The target was a Comamonadaceae protein annotated as the P pilus assembly chaperone PapD, or possibly one domain of it. The site lay mainly on β-strands, with a few adjoining loop residues, and mixed aliphatic side chains with polar and charged ones.

Target sequence: MRSSLIAIAVAISACTTASATSSISFEADGYLLDVTVGDDSRPSIAALSFGMPGGKQSVVIPMRHIKVEAFDTQQKVLLLRFINPGDSTLPKDFILSVRNDAGVLTIDGKSSSGRFSWGV

The binder was a nanobody (VHH) of 119 residues, with this starting sequence: EVQLVESGGGLVQPGGSLRLSCAASGFIFDLSLMSWVRQAPGKGLEWVATILPSLGNTDYVDSVKGRFTISRDNAKKSLYLQMNSLRAEDTAVYYCAKVLGSRGNYEYRGQGTLVTVSS

Computed backbone of the complex, before any changes:
Amino acid sequence: MRSSLIAIAVAISACTTASATSSISFEADGYLLDVTVGDDSRPSIAALSFGMPGGKQSVVIPMRHIKVEAFDTQQKVLLLRFINPGDSTLPKDFILSVRNDAGVLTIDGKSSSGRFSWGV
Amino acid sequence: EVQLVESGGGLVQPGGSLRLSCAASGFIFDLSLMSWVRQAPGKGLEWVATILPSLGNTDYVDSVKGRFTISRDNAKKSLYLQMNSLRAEDTAVYYCAKVLGSRGNYEYRGQGTLVTVSS
């Protein structure tokens, strides 16, 4: 009676190890952008969550609408562009530009500067 | 307040060279996408080149590829355009621009610098 219970416990343990992903973040002027980084052999962005000032809940931005112009965790550089496909549930077009621990979010013609966390 | 001051224009013969400069202030230049745009007499605004803040990646309109080079000096908060092999069709007022959005919206607040290519 050892194989079925052991297999279930192993699968649950493998499924709960979120160490395959990590989060890095930008915060400024009430905006919050959480960037989920894939844990494969090539650093990649797996997901992006966008929070508006005064908003109750962040919105997940579909990655197909994000152009990653630069992403280098060793040089600490990130450059993202979002173009809204005409979906009113998503934010307006934006650009996030990061070097080291400083970033600038440009959205709706306005720029907000803040800190960027490279979670390690 | 964003300030962009262009210089280095002038009268030059075809095949000649000019280097344009732009002094920037009032924003975080080092993290901004920067462009040169131009307006020929009686024409609309045309995008010329863009330089990314990271690693110096660049892009150009096809008509200037191989002739123009965009560059930046983040320590001096300055943007440059080296223009070689100039042609009559390059005659325009050139503006330094901060990119405002993913759709190519620009902030350009300077008076521009006139480049005239004439024999």

Residues are numbered sequentially along each chain, not by an antibody scheme. All structures and effects on binding were predicted computationally, and none was measured.

In the starting model, CDR1 placed Ile28 on target Val104, Leu31 on the strands around target Ser97 and Gly103, and Leu33 on target Leu79 and Ile95. CDR2 covered target Val77 and Leu79, while CDR3 made mostly polar contacts, including those with target Asn84 and Asp93. Each step introduced one change into the parent sequence, meaning the best design up to that point, and was compared with it.

The first step, S54I in CDR2, gave a better predicted binder. Binder Ser54 had rested against target Val77, and Ile54 kept that partner. Elsewhere, binder Leu55 came into contact with target Ala70, and binder Leu33 lost its contact with target Leu79. Isoleucine probably suited the valine better than a small hydroxyl group did, because it can bury more nonpolar surface. The change was carried forward.

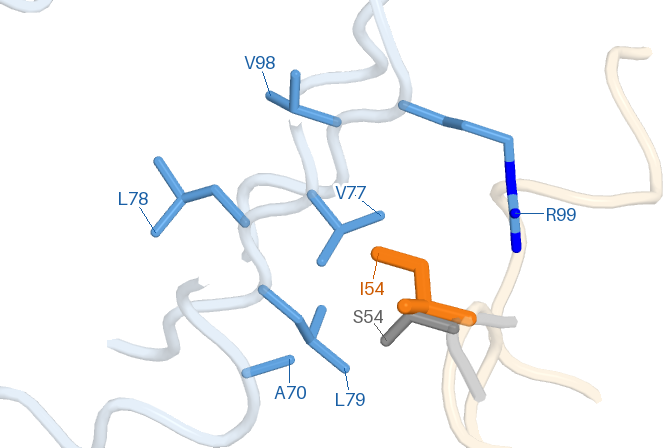
The S54I change near target Ala70, Val77 and Leu79, with the old side chain in gray, the new one in orange and target residues in blue. In every panel, a dashed line is a polar contact in that particular model; the text goes by what most predictions agree on, which may be fewer bonds.

At the adjacent position, L55T was predicted to be beneficial. Binder Leu55 had lain against target Ala70, whereas Thr55 only grazed Ala70 and Glu69, so added packing did not explain the gain. A smaller, polar side chain may have been easier to accommodate at the edge of the site, beside a carboxylate. The parent sequence now contained S54I and L55T.

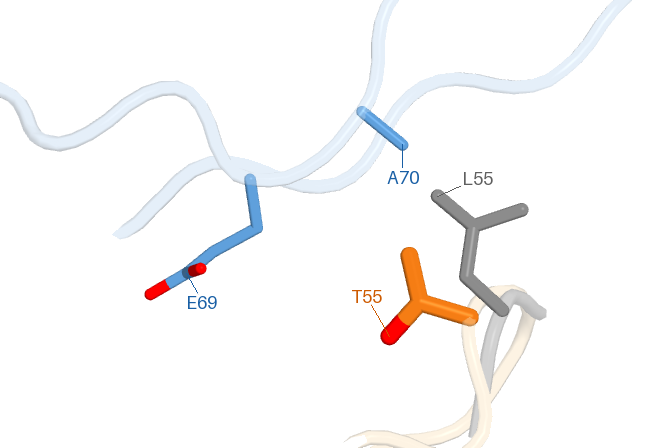
The L55T change beside target Glu69 and Ala70.

N57K, also in CDR2, was predicted to be neutral. Binder Asn57 had no persistent contact with the target. Lys57 formed a salt bridge with target Glu69, but it also approached the positive charge of target Lys67. Attraction and repulsion may have cancelled, and exposed salt bridges often contribute little because water competes for both charges. Asn57 was retained.

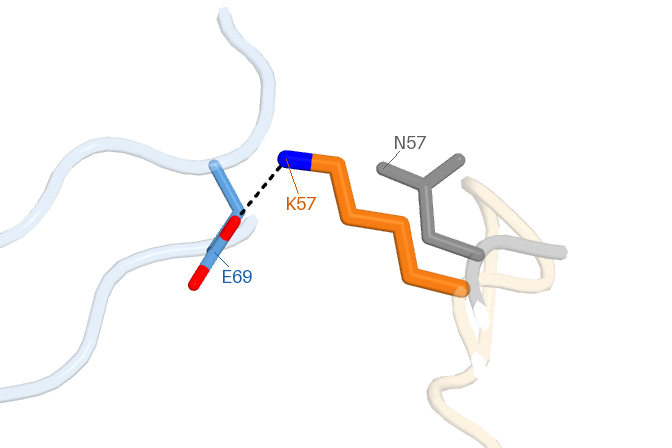
The N57K change with target Glu69.

The L52I variant was a much poorer predicted binder. In the parent sequence, CDR2 residue Leu52 contacted both Glu69 and Leu79 of the target, but Ile52 reached only Leu79. The two side chains are equal in size and similarly hydrophobic, which suggested that shape was responsible: isoleucine branches next to the backbone and puts less bulk at its far end. The change was discarded.

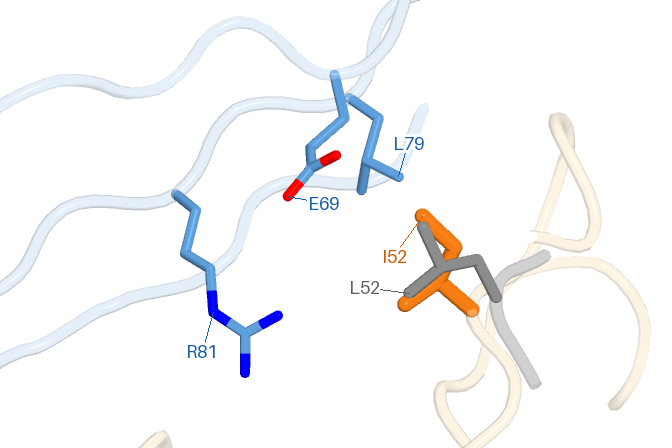
The L52I change among target Glu69, Leu79 and Arg81.

In CDR1, L31T was predicted to be strongly deleterious. Binder Leu31 had made a backbone hydrogen bond to target Ser97 and nestled against target Ser97, Val98, Arg99, Ala102, Gly103 and Val104. The Thr31 variant could not be placed reliably on the target, so its contacts could not be interpreted. A shorter, partly polar side chain presumably failed to fill the patch that leucine had covered. Leu31 stayed.

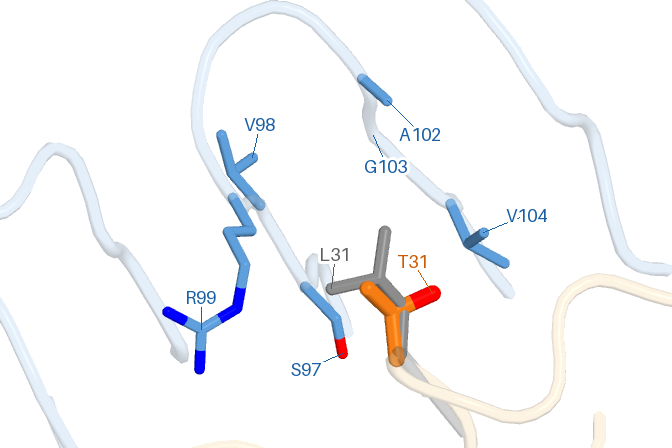
The L31T variant laid onto the pose of the parent sequence, with target Ser97 to Arg99 and Ala102 to Val104.

Introducing L100Y into CDR3 produced a poorer predicted binder. Binder Leu100 had sat against target Gly109. Tyr100 instead hydrogen-bonded to the backbone of target Asp93 and Asp108 and leaned on target Asp93 and Thr106. At the same time, binder Leu31 lost contact with target Arg99, binder Ser102 lost contact with target Asp93, and binder Arg103 lost its hydrogen bond to the backbone of target Asn84. Accommodating the ring apparently cost more elsewhere than its own interactions returned, and Leu100 was kept.

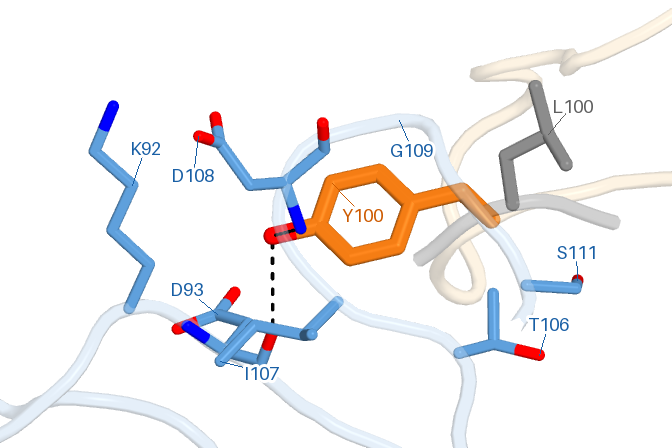
The L100Y change with target Asp93, Thr106, Asp108 and Gly109.

L31I lowered predicted binding sharply. Binder Ile31 preserved the backbone hydrogen bond to target Ser97 and still touched Ser97, Gly103 and Val104, but it no longer reached target Val98, Arg99 or Ala102. Hydrophobicity alone therefore seemed insufficient here. The more distant branch point of leucine probably let it cover the whole patch, and the parent sequence was left as it was.

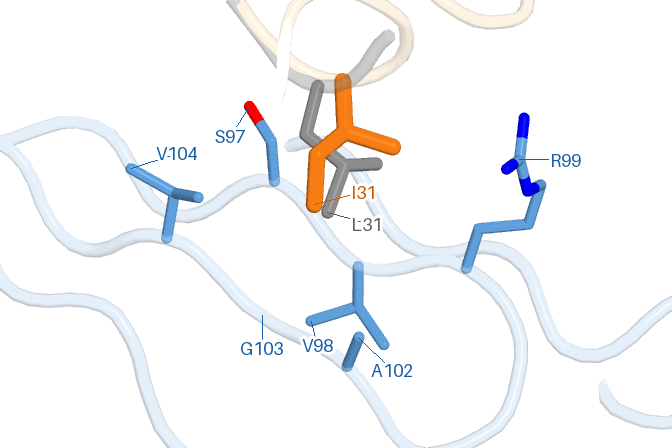
The L31I change against target Ser97 to Arg99 and Ala102 to Val104.

With I54W, the nanobody became a far poorer predicted binder. Binder Trp54 kept the contact of Ile54 with target Val77 and extended to target Val98 and Arg99. Binder Leu33 also regained target Leu79, and binder Ser102 formed a hydrogen bond to the backbone of target Phe94. These added contacts did not account for the outcome, although the bulky indole may have fitted only with strain. Ile54 was retained.

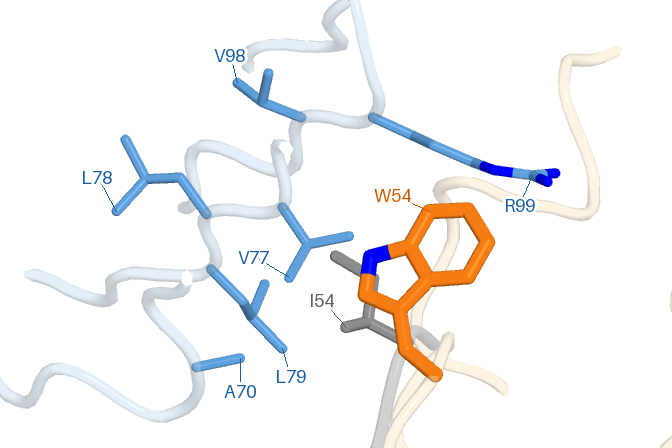
The I54W change near target Val77, Leu79, Val98 and Arg99.

The CDR1 change I28M left predicted binding about the same. Binder Ile28 and Met28 both lay against target Val104. A branched and an unbranched hydrophobic side chain thus appeared interchangeable, suggesting looser steric requirements than at nearby binder position 31. The change was not adopted.

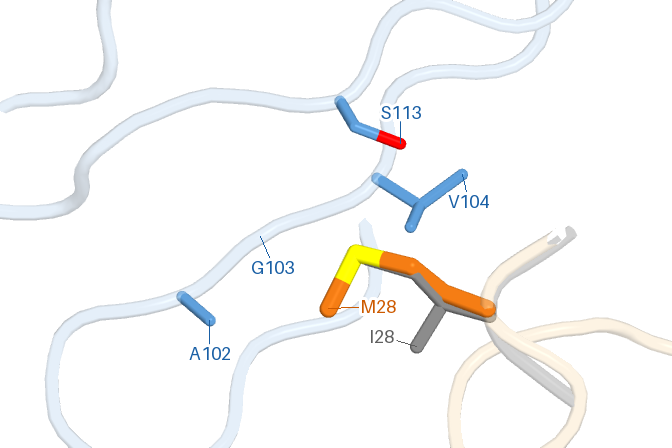
The I28M change with target Ala102, Gly103, Val104 and Ser113.

A strongly deleterious effect was predicted for I54V. Binder Val54 still touched target Val77, but binder Leu52 lost its contact with target Glu69. Valine is just one carbon smaller than isoleucine. That carbon may have been needed to fill the space beside target Val77 and to keep the rest of CDR2 seated. Ile54 again remained.

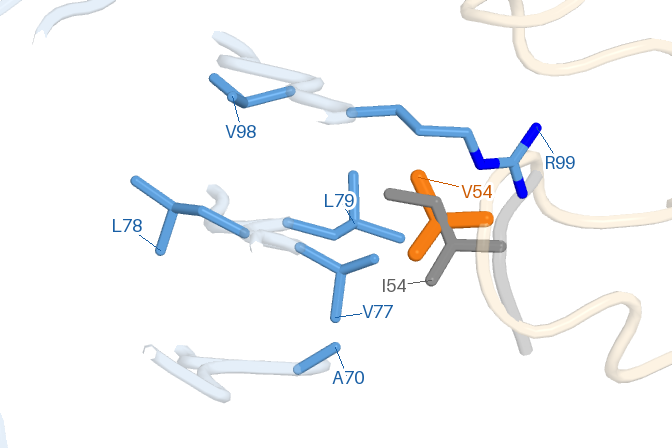
The I54V change near target Ala70, Val77 and Leu79.

S102L in CDR3 yielded a better predicted binder. In the parent sequence, binder Ser102 touched target Asp93, whereas Leu102 lay against target Arg81, Ile83 and Ile95. The isoleucines and the aliphatic stem of the arginine offer a nonpolar surface, which leucine probably buried more effectively than serine could. S102L joined S54I and L55T in the parent sequence.

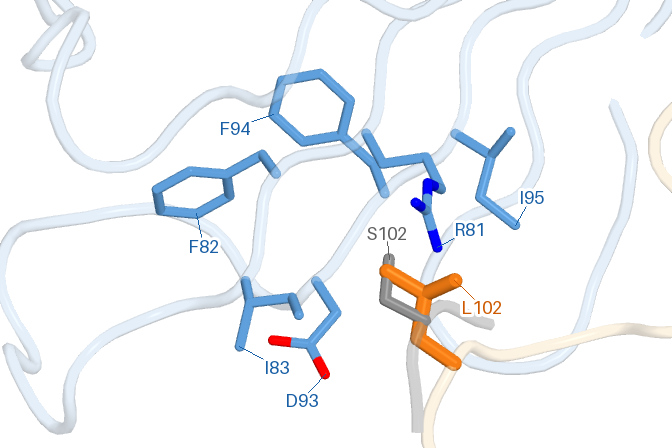
The S102L change among target Arg81, Ile83, Asp93 and Ile95.

I54D was predicted to be highly deleterious. Like Ile54, binder Asp54 contacted target Val77, so the identity of the partner did not explain the difference. The likely cost was chemical, since a carboxylate pressed against a valine gives up water without gaining a hydrogen bond or countercharge. The change was rejected.

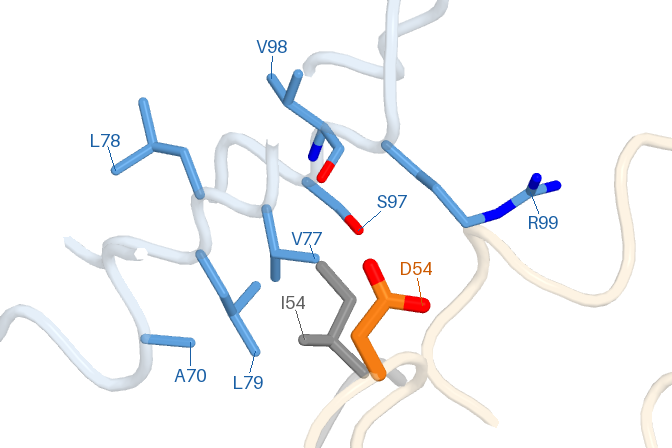
The I54D change near target Val77, Leu79 and Arg99.

The CDR3 change E107Q resulted in a much poorer predicted binder. Neither Glu107 nor Gln107 of the binder engaged the target consistently, so the contacts left this result unexplained. Removing the negative charge might have altered the loop conformation or longer-range electrostatics. Glu107 was kept.

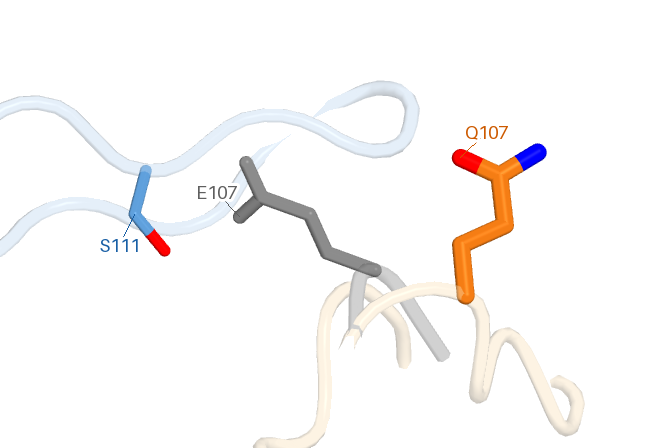
The E107Q change with target Ser111.

For L31G, the predicted loss of binding was large. Glycine removed the side chain that had covered target Ser97 to Arg99 and Ala102 to Val104, and no dependable binding arrangement was obtained. Glycine could in principle still make the backbone hydrogen bond, so lost side-chain packing was the more likely cause, perhaps along with greater flexibility in CDR1. The parent sequence kept Leu31.

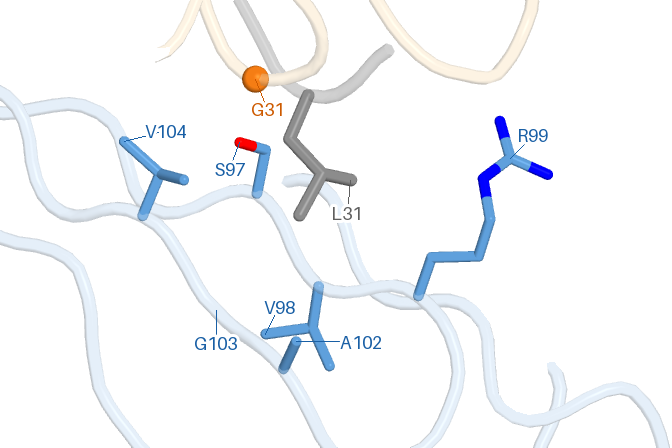
The L31G change with target Ser97 to Arg99 and Ala102 to Val104.

R103H in CDR3 was predicted to be severely deleterious. Binder Arg103 had formed a salt bridge with target Asp93 and a hydrogen bond to the backbone of target Asn84, whereas His103 made no lasting contact. Histidine is shorter and mostly uncharged at neutral pH, and it probably lacked both the reach and the charge to engage these loop residues. Arg103 was retained.

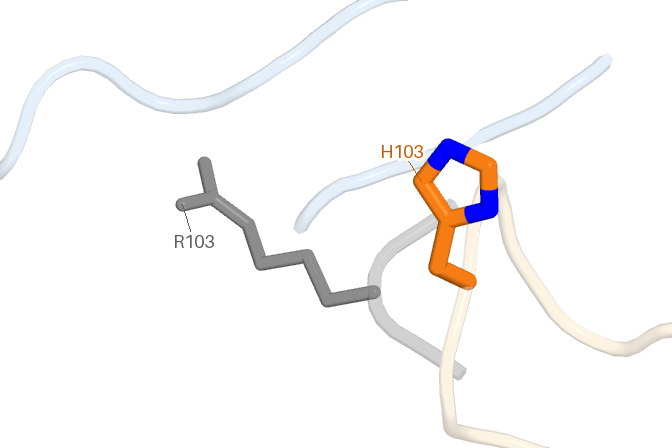
The R103H change, with the parent binder laid onto the variant's pose and no target residue close enough to be drawn.

The D30S variant in CDR1 was neither a better nor a poorer predicted binder. Binder Asp30 had only brushed target Arg99, and Ser30 had no regular partner. Despite their opposite charges, the aspartate and arginine apparently contributed little as a pair. Asp30 was left in place.

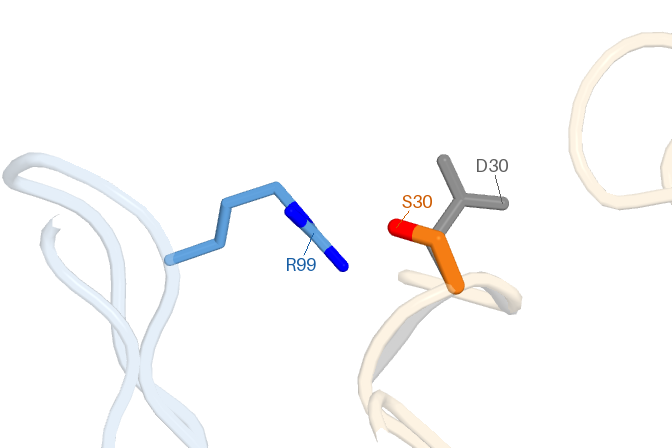
The D30S change beside target Arg99.

The best design overall combined S54I, L55T and S102L. It was a far better predicted binder than the starting nanobody, and its interface was modelled with confidence.

Final sequence: EVQLVESGGGLVQPGGSLRLSCAASGFIFDLSLMSWVRQAPGKGLEWVATILPITGNTDYVDSVKGRFTISRDNAKKSLYLQMNSLRAEDTAVYYCAKVLGLRGNYEYRGQGTLVTVSS

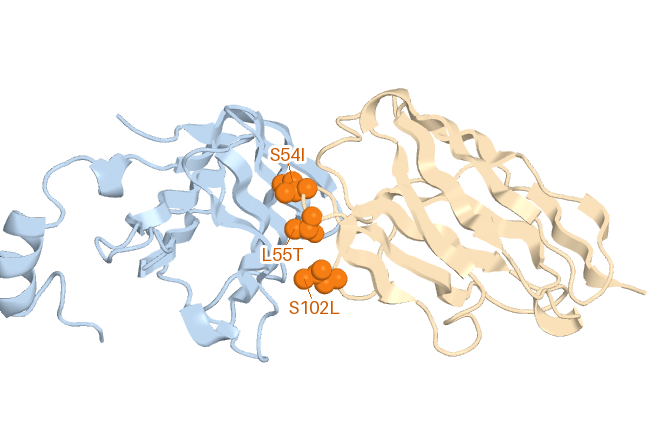
The whole final complex, with the target in pale blue, the binder in pale orange and the side chains changed by S54I, L55T and S102L as orange spheres.

Taken together, the predictions favored closely fitted aliphatic side chains on the target's strands, supported by a charged contact with its loops. In CDR1, they called for leucine at position 31, on the patch formed by target Ser97 to Arg99 and Ala102 to Val104. In CDR2, they favored leucine at position 52 against target Glu69 and Leu79, isoleucine at position 54 against target Val77, and threonine over leucine at the peripheral position 55. In CDR3, they favored leucine at position 102 on target Arg81, Ile83 and Ile95, and arginine at position 103 to engage target Asp93 and Asn84. Binder Glu107 was also preferred to glutamine, although it had no stable contact. Binder positions 28, 30 and 57 each tolerated the one alternative tried.

The changes to avoid, according to the predictions, were shortening binder Leu31, introducing β-branching at position 31 or 52, placing a smaller, much bulkier or acidic residue at position 54, putting tyrosine at position 100, and replacing Arg103 with histidine. Additional contacts did not by themselves improve predicted binding, which appeared to depend more on matching the shape and polarity of each side chain to the surface beneath it.